Mutating a minibinder against a PepSY domain-containing protein

The target, a PepSY domain-containing protein from Pseudomonadaceae: MPVDLKGAVAVAIDAISDLFGSQGITNVLLEEIEPSGAGQWKVTIGFDRPADASDSPAVSLSQGLMALARRGRKYKVVLVDRETGEVDAVRDRQFE

The starting 70-residue minibinder: SSDDDDDDEEEDEIIEQGLEIFAWQKKNADEGEDAYLVSFAIRFFLKNIPGNPKKFKEFMKKVKEILKKS

This is the structural model for those sequences.
């Protein structure tokens, strides 16, 4: 069934949760959505990874440095087929 | 292509969906993400409806209304 913009976002969010949810990602937000020329939606999803999820207990100086680096968001591009609603690919965001 | 025909209706559907996505994101975003969400709204409109400043202005007005209501 063909998907519109809202449907493509839902599919992309579900795909990110399926692939990365076991890593405890947070702050999953849509960064960008645009049509692809190949009959796809190109959906860019941003999320935070847990900086301290599997790390050692608190080290006060290290915790300070980790706080400064919390803007290390991950971005994935999900390609959603407009005709089927299937995820064709999940890749890293590319610049240039 | 039928550029003279139903472009206005297609753009209105895109705008409606964009506002629904924006509202959903606002509901799910962490505190303090308003600037990020506004940046998304701007990029969303310009990528999908380039060259329509009148509708852009209307879209952003509705975005601001959604921010105020939450």
């Amino acid at each position: 069934m063909p998907v519109d913009l809202k449907g493509a976002v839902a599919v992309a969010i579900d795909a990110i949760s399926d692939l990365f949810g076991s890593q405890g990602i947070t702050n999953v937000l849509l960064e960008e959505i645009e049509p692809s020329g190949a009959g796809q939606w190109k959906v860019t999803i941003g999320f935070d990874r847990p900086a301290d999820a599997s790390d050692s207990p608190a080290v006060s100086l290290s915790q300070g440095l980790m706080a400064l680096a919390r803007r290390g968001r991950k971005y994935k591009v999900v390609l959603v087929d407009r005709e089927t609603g299937e995820v064709d690919a999940v890749r890293d965001r590319q610049f240039e | 292509s039928s550029d003279d025909d139903d472009d206005d209706e297609e753009e209105d559907e895109i705008i409606e969906q964009g506002l629904e996505i924006f509202a959903w994101q606002k509901k799910n975003a962490d505190e303090g993400e308003d600037a990020y969400l506004v940046s998304f709204a701007i990029r969303f409109f310009l990528k999908n409806i380039p060259g329509n400043p009148k509708k852009f202005k209307e879209f952003m007005k509705k975005v601001k209304e959604i921010l105020k209501k939450s």

The target's site pairs a helix bearing Leu5, Lys6, Val9 and Ile13 with a strand where Leu29, Leu30 and Ile33 lie among the acidic Glu31, Glu32 and Glu34. The binder covers it with two helices and their connecting loop.

All structures and mutation effects here are computed predictions, not measurements. Each candidate is made from the parent sequence, the best design so far, and compared with it.

1. Would I regret ordering E20Y, W24L and E33H? They replace the binder's first-helix contacts with target Lys6 and Ile13, and a loop hydrogen bond to target Asn27. Probably; predicted binding gets worse. The candidate cannot be placed reliably, and the three losses cannot be separated.

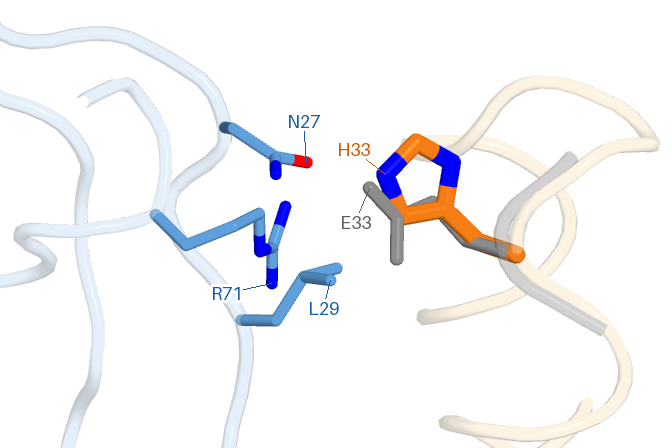
E33H overlaid on the parent's pose near target Asn27 and Leu29, with the old side chain gray, the new orange and target residues blue. Only one of the repeated predictions is pictured each time, with dashes for its possible hydrogen bonds; the discussion ignores those that don't recur across predictions.

2. Can Q25N with Y36F at least match the parent sequence? Binder Gln25 and Tyr36, on different helices, both hydrogen-bond to target Leu30's backbone; the tyrosine also contacts target Leu29 and Glu31. Yes, the candidate is predicted to surpass it, and both mutations carry forward. Asn25 keeps the backbone bond, while Phe36 keeps the packing without the hydroxyl's hydrogen bonds. One polar partner may suit this strand edge better than two.

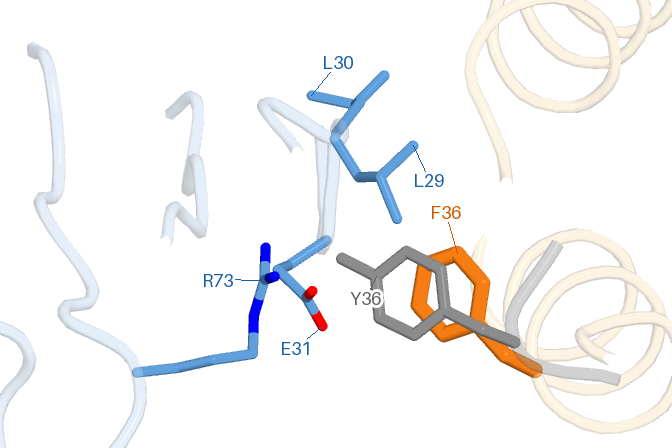
Y36F beside target Leu29, Leu30 and Glu31.

3. Do Q17F and E20I leave binding unchanged? In the binder's first helix, Gln17 hydrogen-bonds to the backbone of target Leu5 and Lys6, and Glu20 forms a salt bridge with that lysine. No, predicted binding drops sharply, with no dependable arrangement of the complex. Neither hydrophobic replacement can supply those polar interactions, a likely cause.

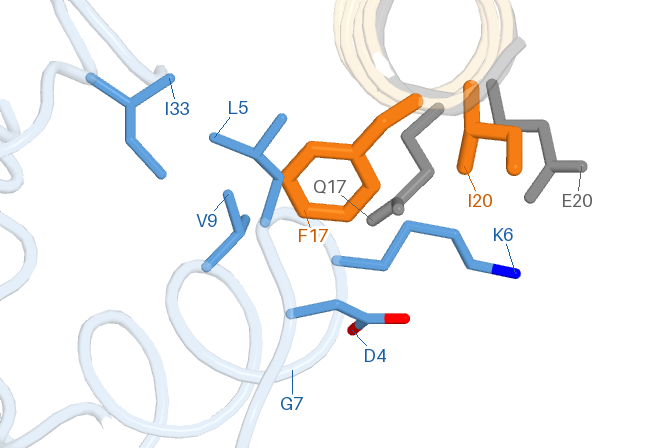
Q17F and E20I overlaid on the parent's pose near target Asp4, Leu5 and Lys6.

4. Would ordering F36I, R43A and N48K disappoint me? Along the binder's second helix, Phe36 rests on target Leu29 and Glu31, Arg43 pairs with target Glu32, and Asn48 bonds to target Ile33's backbone. Probably; modelled binding is far worse. Lys48 reaches target Glu32 and Glu34, but Ile36 and Ala43 disengage, the binder shifts, and its Gln17 loses both backbone bonds.

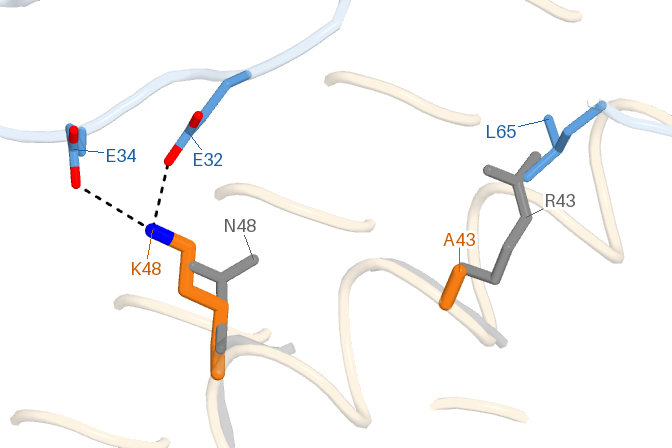
N48K and R43A near target Glu32 and Glu34, with the parent overlaid on the candidate's pose.

5. Does F44L with N48R hold the parent's standard? Binder Phe44 lies against target Leu5 and Ile33, and binder Asn48 bonds to the latter's backbone. No, it is predicted to fall short. Leu44 only grazes those partners, suggesting it is too small. Arg48 meets target Leu5, but binder Gln17 loses its backbone bonds.

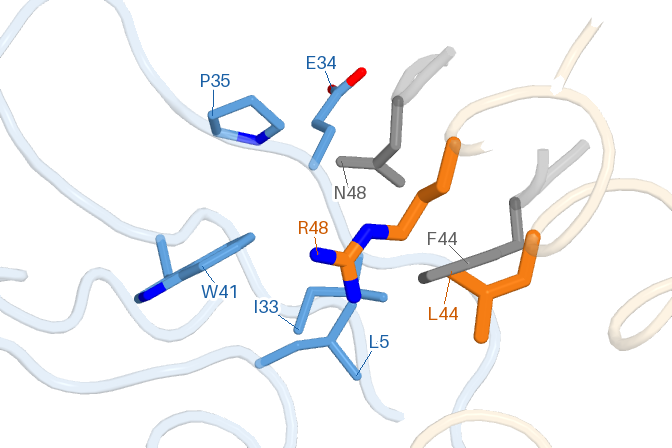
N48R and F44L near target Leu5, Ile33 and Trp41.

6. Is binding the same after D7R, I21L and S39R? Binder Ile21 touches target Leu5, Lys6 and Val9; the other two positions make no lasting contact. No, predicted binding rises, and this becomes the parent sequence. Leu21 trades target Leu5 for Leu30, and binder Trp24 gains target Leu29. Spanning helix and strand may help, though the arginines, which make no stable contact, could contribute by reducing the binder's negative charge.

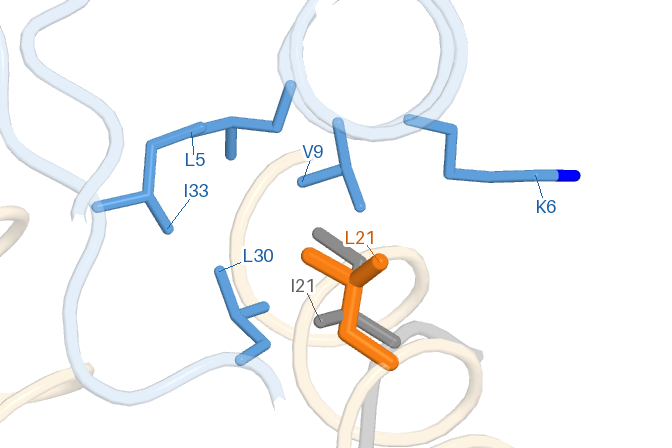
I21L among target Leu5, Lys6, Val9 and Leu30.

7. Are Q17E and N25P mutations I'd regret? The old binder residues hydrogen-bond to the target backbone, Gln17 at Leu5 and Lys6, Asn25 at Leu30. Probably; computed binding is much worse, and the binder's placement is uncertain. Neither new side chain normally donates hydrogen bonds, and proline may distort the helix.

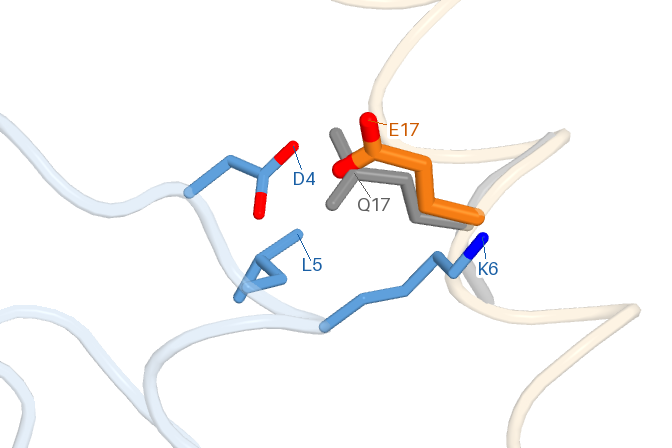
Q17E overlaid on the parent's pose near target Asp4, Leu5 and Lys6.

8. I need a binder as good as the parent; do Q17M, E20S and F36A qualify? Binder Gln17 and Glu20 hold the start of the target helix, while binder Phe36 covers target Leu29 and Glu31. No, the prediction falls far short. Met17 packs without backbone bonds, Ser20 offers target Lys6 only a hydrogen bond, and Ala36 scarcely reaches target Leu29. Both ends of the interface seem loosened.

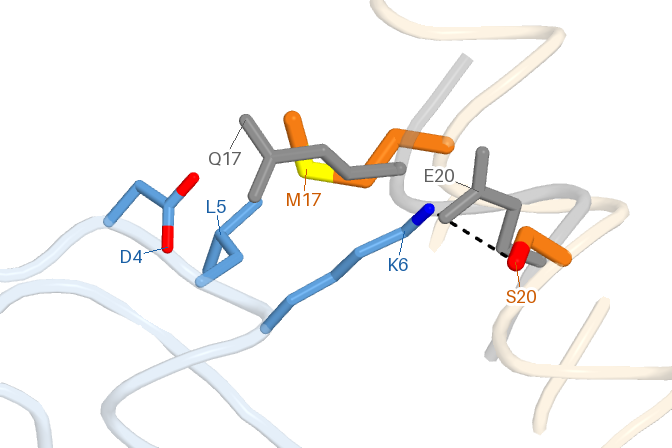
Q17M and E20S beside target Asp4, Leu5 and Lys6.

9. Does binding hold steady with E20M, F44L and K47E? Binder Glu20 and Lys47 pair with target Lys6 and Glu34 respectively, and binder Phe44 contacts target Leu5 and Ile33. No, predicted binding falls steeply, leaving no trustworthy pose. Removing two salt bridges and facing acid with acid probably compounds the loss of the ring.

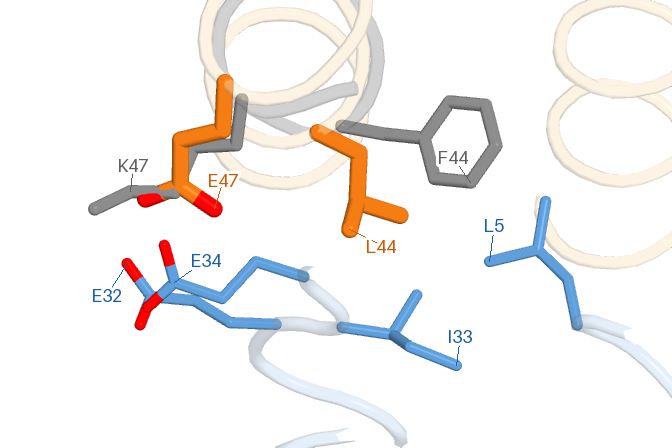
K47E and F44L overlaid on the parent's pose near target Leu5, Ile33 and Glu34.

10. Would I be sorry to order F36N, R43H and K47Y? They replace the binder's ring on target Leu29 and Glu31 and its salt bridges to target Glu32 and Glu34. Probably; expected binding is far weaker. Asn36 leaves its patch, His43 merely brushes target Glu32, and Tyr47 touches target Glu34 without a charge. Lost packing and attraction may both matter.

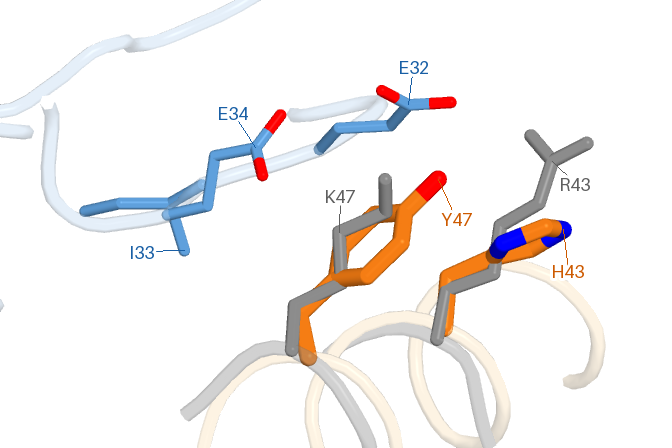
K47Y and R43H beside target Glu32, Ile33 and Glu34.

11. Does E20D with N25Q measure up to the parent sequence? Binder Glu20 pairs with target Lys6, and binder Asn25 bonds to target Leu30's backbone. No, modelled binding is weaker. Both interactions survive, but binder Trp24 and Ala29 lose target Leu29. The longer glutamine may hold that region away.

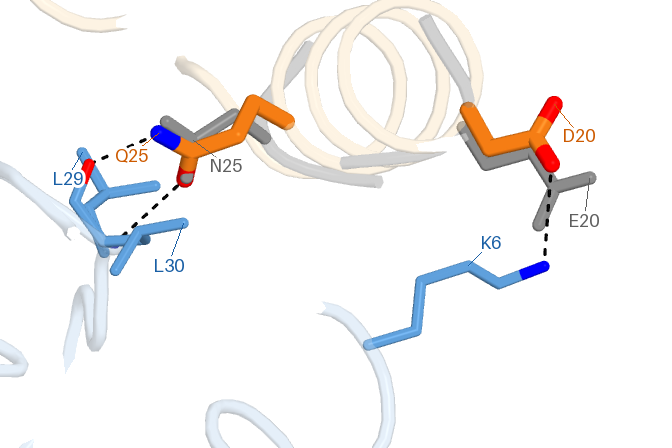
N25Q and E20D near target Lys6, Leu29 and Leu30.

12. Is binding unaffected by L21G and F44I? Binder Leu21 sits against target Lys6, Val9 and Leu30, and binder Phe44 against target Leu5 and Ile33. No, predicted binding declines greatly, and no convincing complex emerges. Glycine probably hollows out the hydrophobic centre and weakens the helix, while isoleucine covers less than the ring.

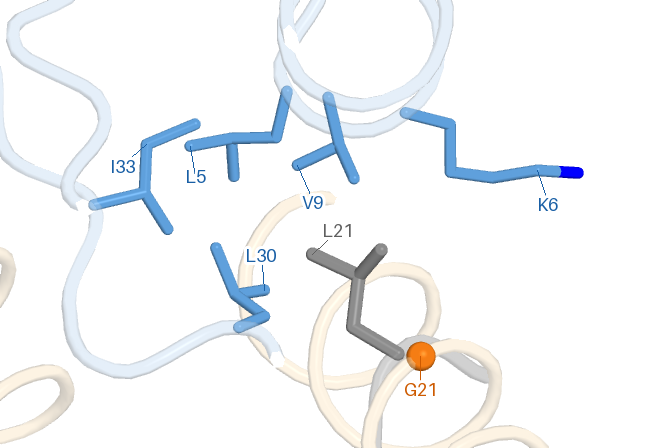
L21G overlaid on the parent's pose near target Lys6, Val9 and Leu30.

13. Would I regret choosing Q17W and F36L? They replace the binder's backbone bonds to target Leu5 and Lys6 and its ring over target Leu29 and Glu31. Probably; computed binding is much poorer. The binder shifts, with Trp17 against target Met1 and Leu5, and Leu36 against target Leu29, Leu68 and Arg73. This new packing apparently cannot replace the original fit.

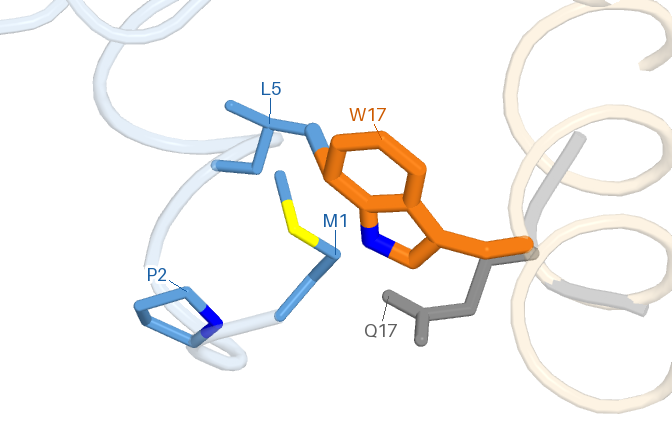
Q17W near target Met1, Pro2 and Leu5, with the parent overlaid on the candidate's pose.

14. Does L21I with N25Q clear the parent's bar? Binder Leu21 and Asn25 both touch target Leu30, and these mutations restore the starting residues. No, predicted binding is lower. Ile21 loses target Leu30 and Lys6 while regaining Leu5. As in candidate 11, binder Trp24 and Ala29 release target Leu29, casting suspicion on the shared Gln25.

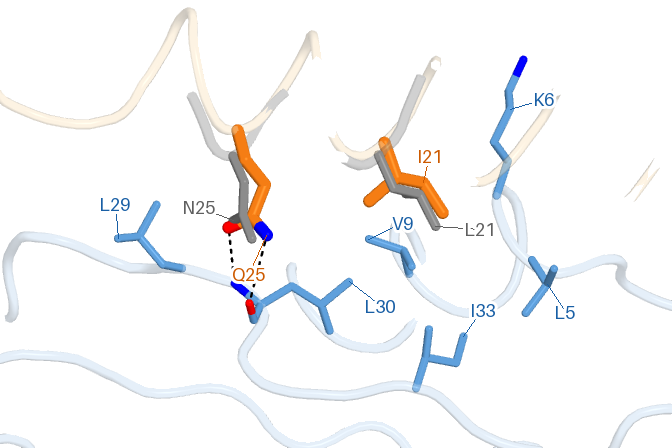
L21I and N25Q near target Leu5, Val9, Leu29 and Leu30.

15. Do D30N, R43E and K47R leave binding where it is? Binder loop residue Asp30 skims target Asn27, while binder Arg43 and Lys47 pair with target Glu32 and Glu34. No, modelled binding drops a long way. Asn30 stays peripheral and Arg47 bridges both acids, but Glu43 sits near target Glu32, making repulsion a plausible cause.

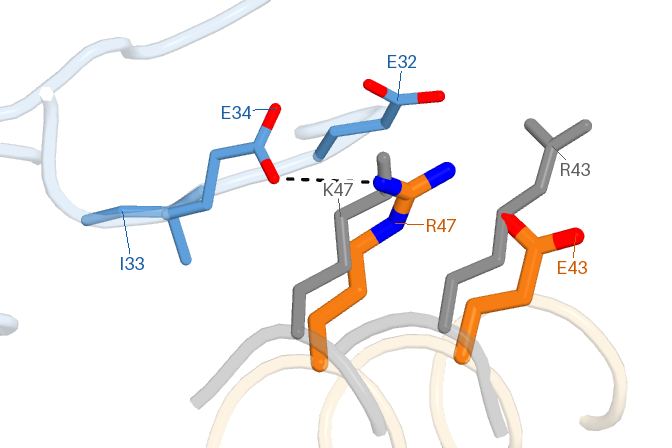
K47R and R43E beside target Glu32 and Glu34.

16. Is R43A with F44H an order I'd regret? Binder Arg43 pairs with target Glu32, and binder Phe44 covers target Leu5 and Ile33. Probably; predicted binding is far worse, with the pose unresolved. Alanine removes a charge, and polar histidine likely suits the hydrophobic patch poorly.

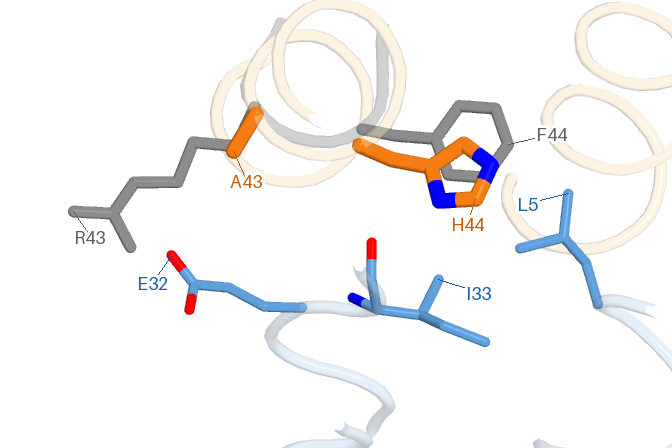
F44H and R43A overlaid on the parent's pose near target Leu5, Glu32 and Ile33.

17. Is K47E with N48M at least as good as the parent sequence? Binder Lys47 pairs with target Glu34, and binder Asn48 bonds to target Ile33's backbone. No, expected binding is weaker. Met48 packs broadly, including on target Leu5, Pro35 and Trp41, but Glu47 faces target Glu32 and Glu34. Repulsion and the lost backbone bond may outweigh that packing.

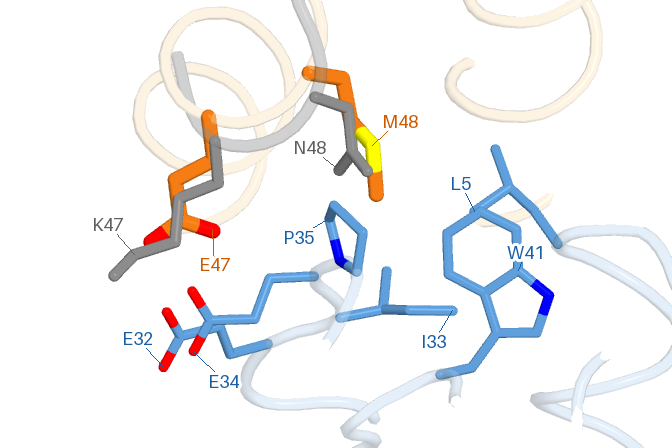
N48M and K47E near target Glu32, Glu34, Pro35 and Trp41.

18. Do D30P and I42R leave binding unchanged? Binder Asp30 grazes target Asn27, and Ile42, in the binder's second helix, has no consistent partner. No, predicted binding goes up, and both mutations are kept. Pro30 lightly brushes target Asn27 and Leu29, Arg42 stays unengaged, and binder Lys47 takes over target Glu32 from Arg43. These contacts do not explain the gain; a stiffer loop or more positive charge might.

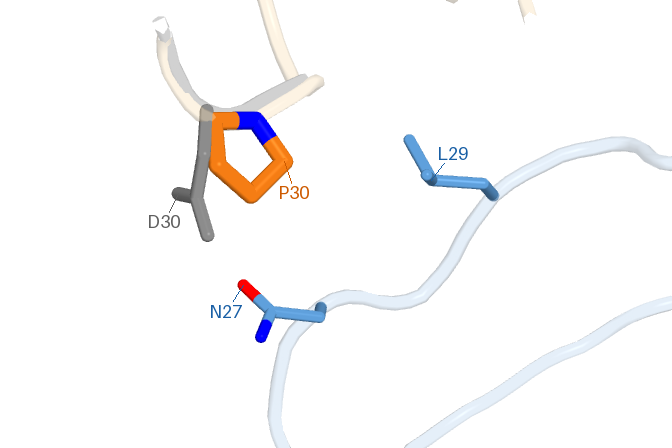
D30P beside target Asn27 and Leu29.

Candidate 18 is the best overall, carrying D7R, I21L, Q25N, D30P, Y36F, S39R and I42R. Its interface is confidently modelled, and its predicted binding is far better than the starting design's.

Its sequence: SSDDDDRDEEEDEIIEQGLELFAWNKKNAPEGEDAFLVRFARRFFLKNIPGNPKKFKEFMKKVKEILKKS

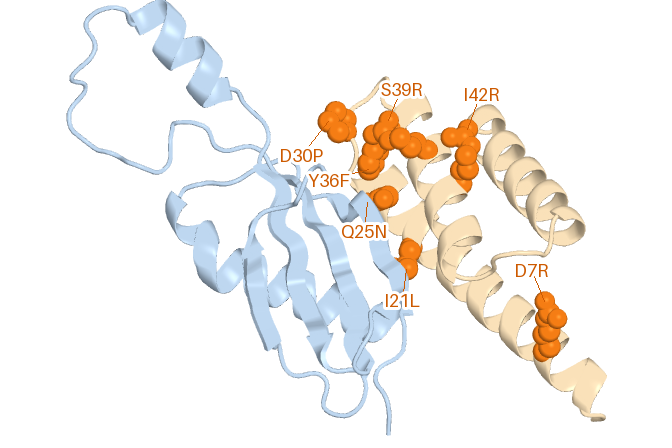
The final complex, target pale blue and binder pale orange, with side chains that differ from the start as orange spheres.

What does this target want from a binder? Because mutations come in groups, individual preferences are inferences. The predictions favor amides that hydrogen-bond to the target backbone: binder Gln17 at the helix start, and Asn25 and Asn48 along the strand. Between them, they favor hydrophobic binder residues, Leu21 with aromatic Trp24, Phe36, Phe40 and Phe44, covering the target's leucines, isoleucines and valine. They also favor complementary charges, with binder Glu20 facing target Lys6, and binder Arg43 and Lys47 on the side facing the acidic strand. They argue against acids at binder positions 43 and 47, replacing Gln17, lengthening Asn25, or giving up the rings at 36 and 44.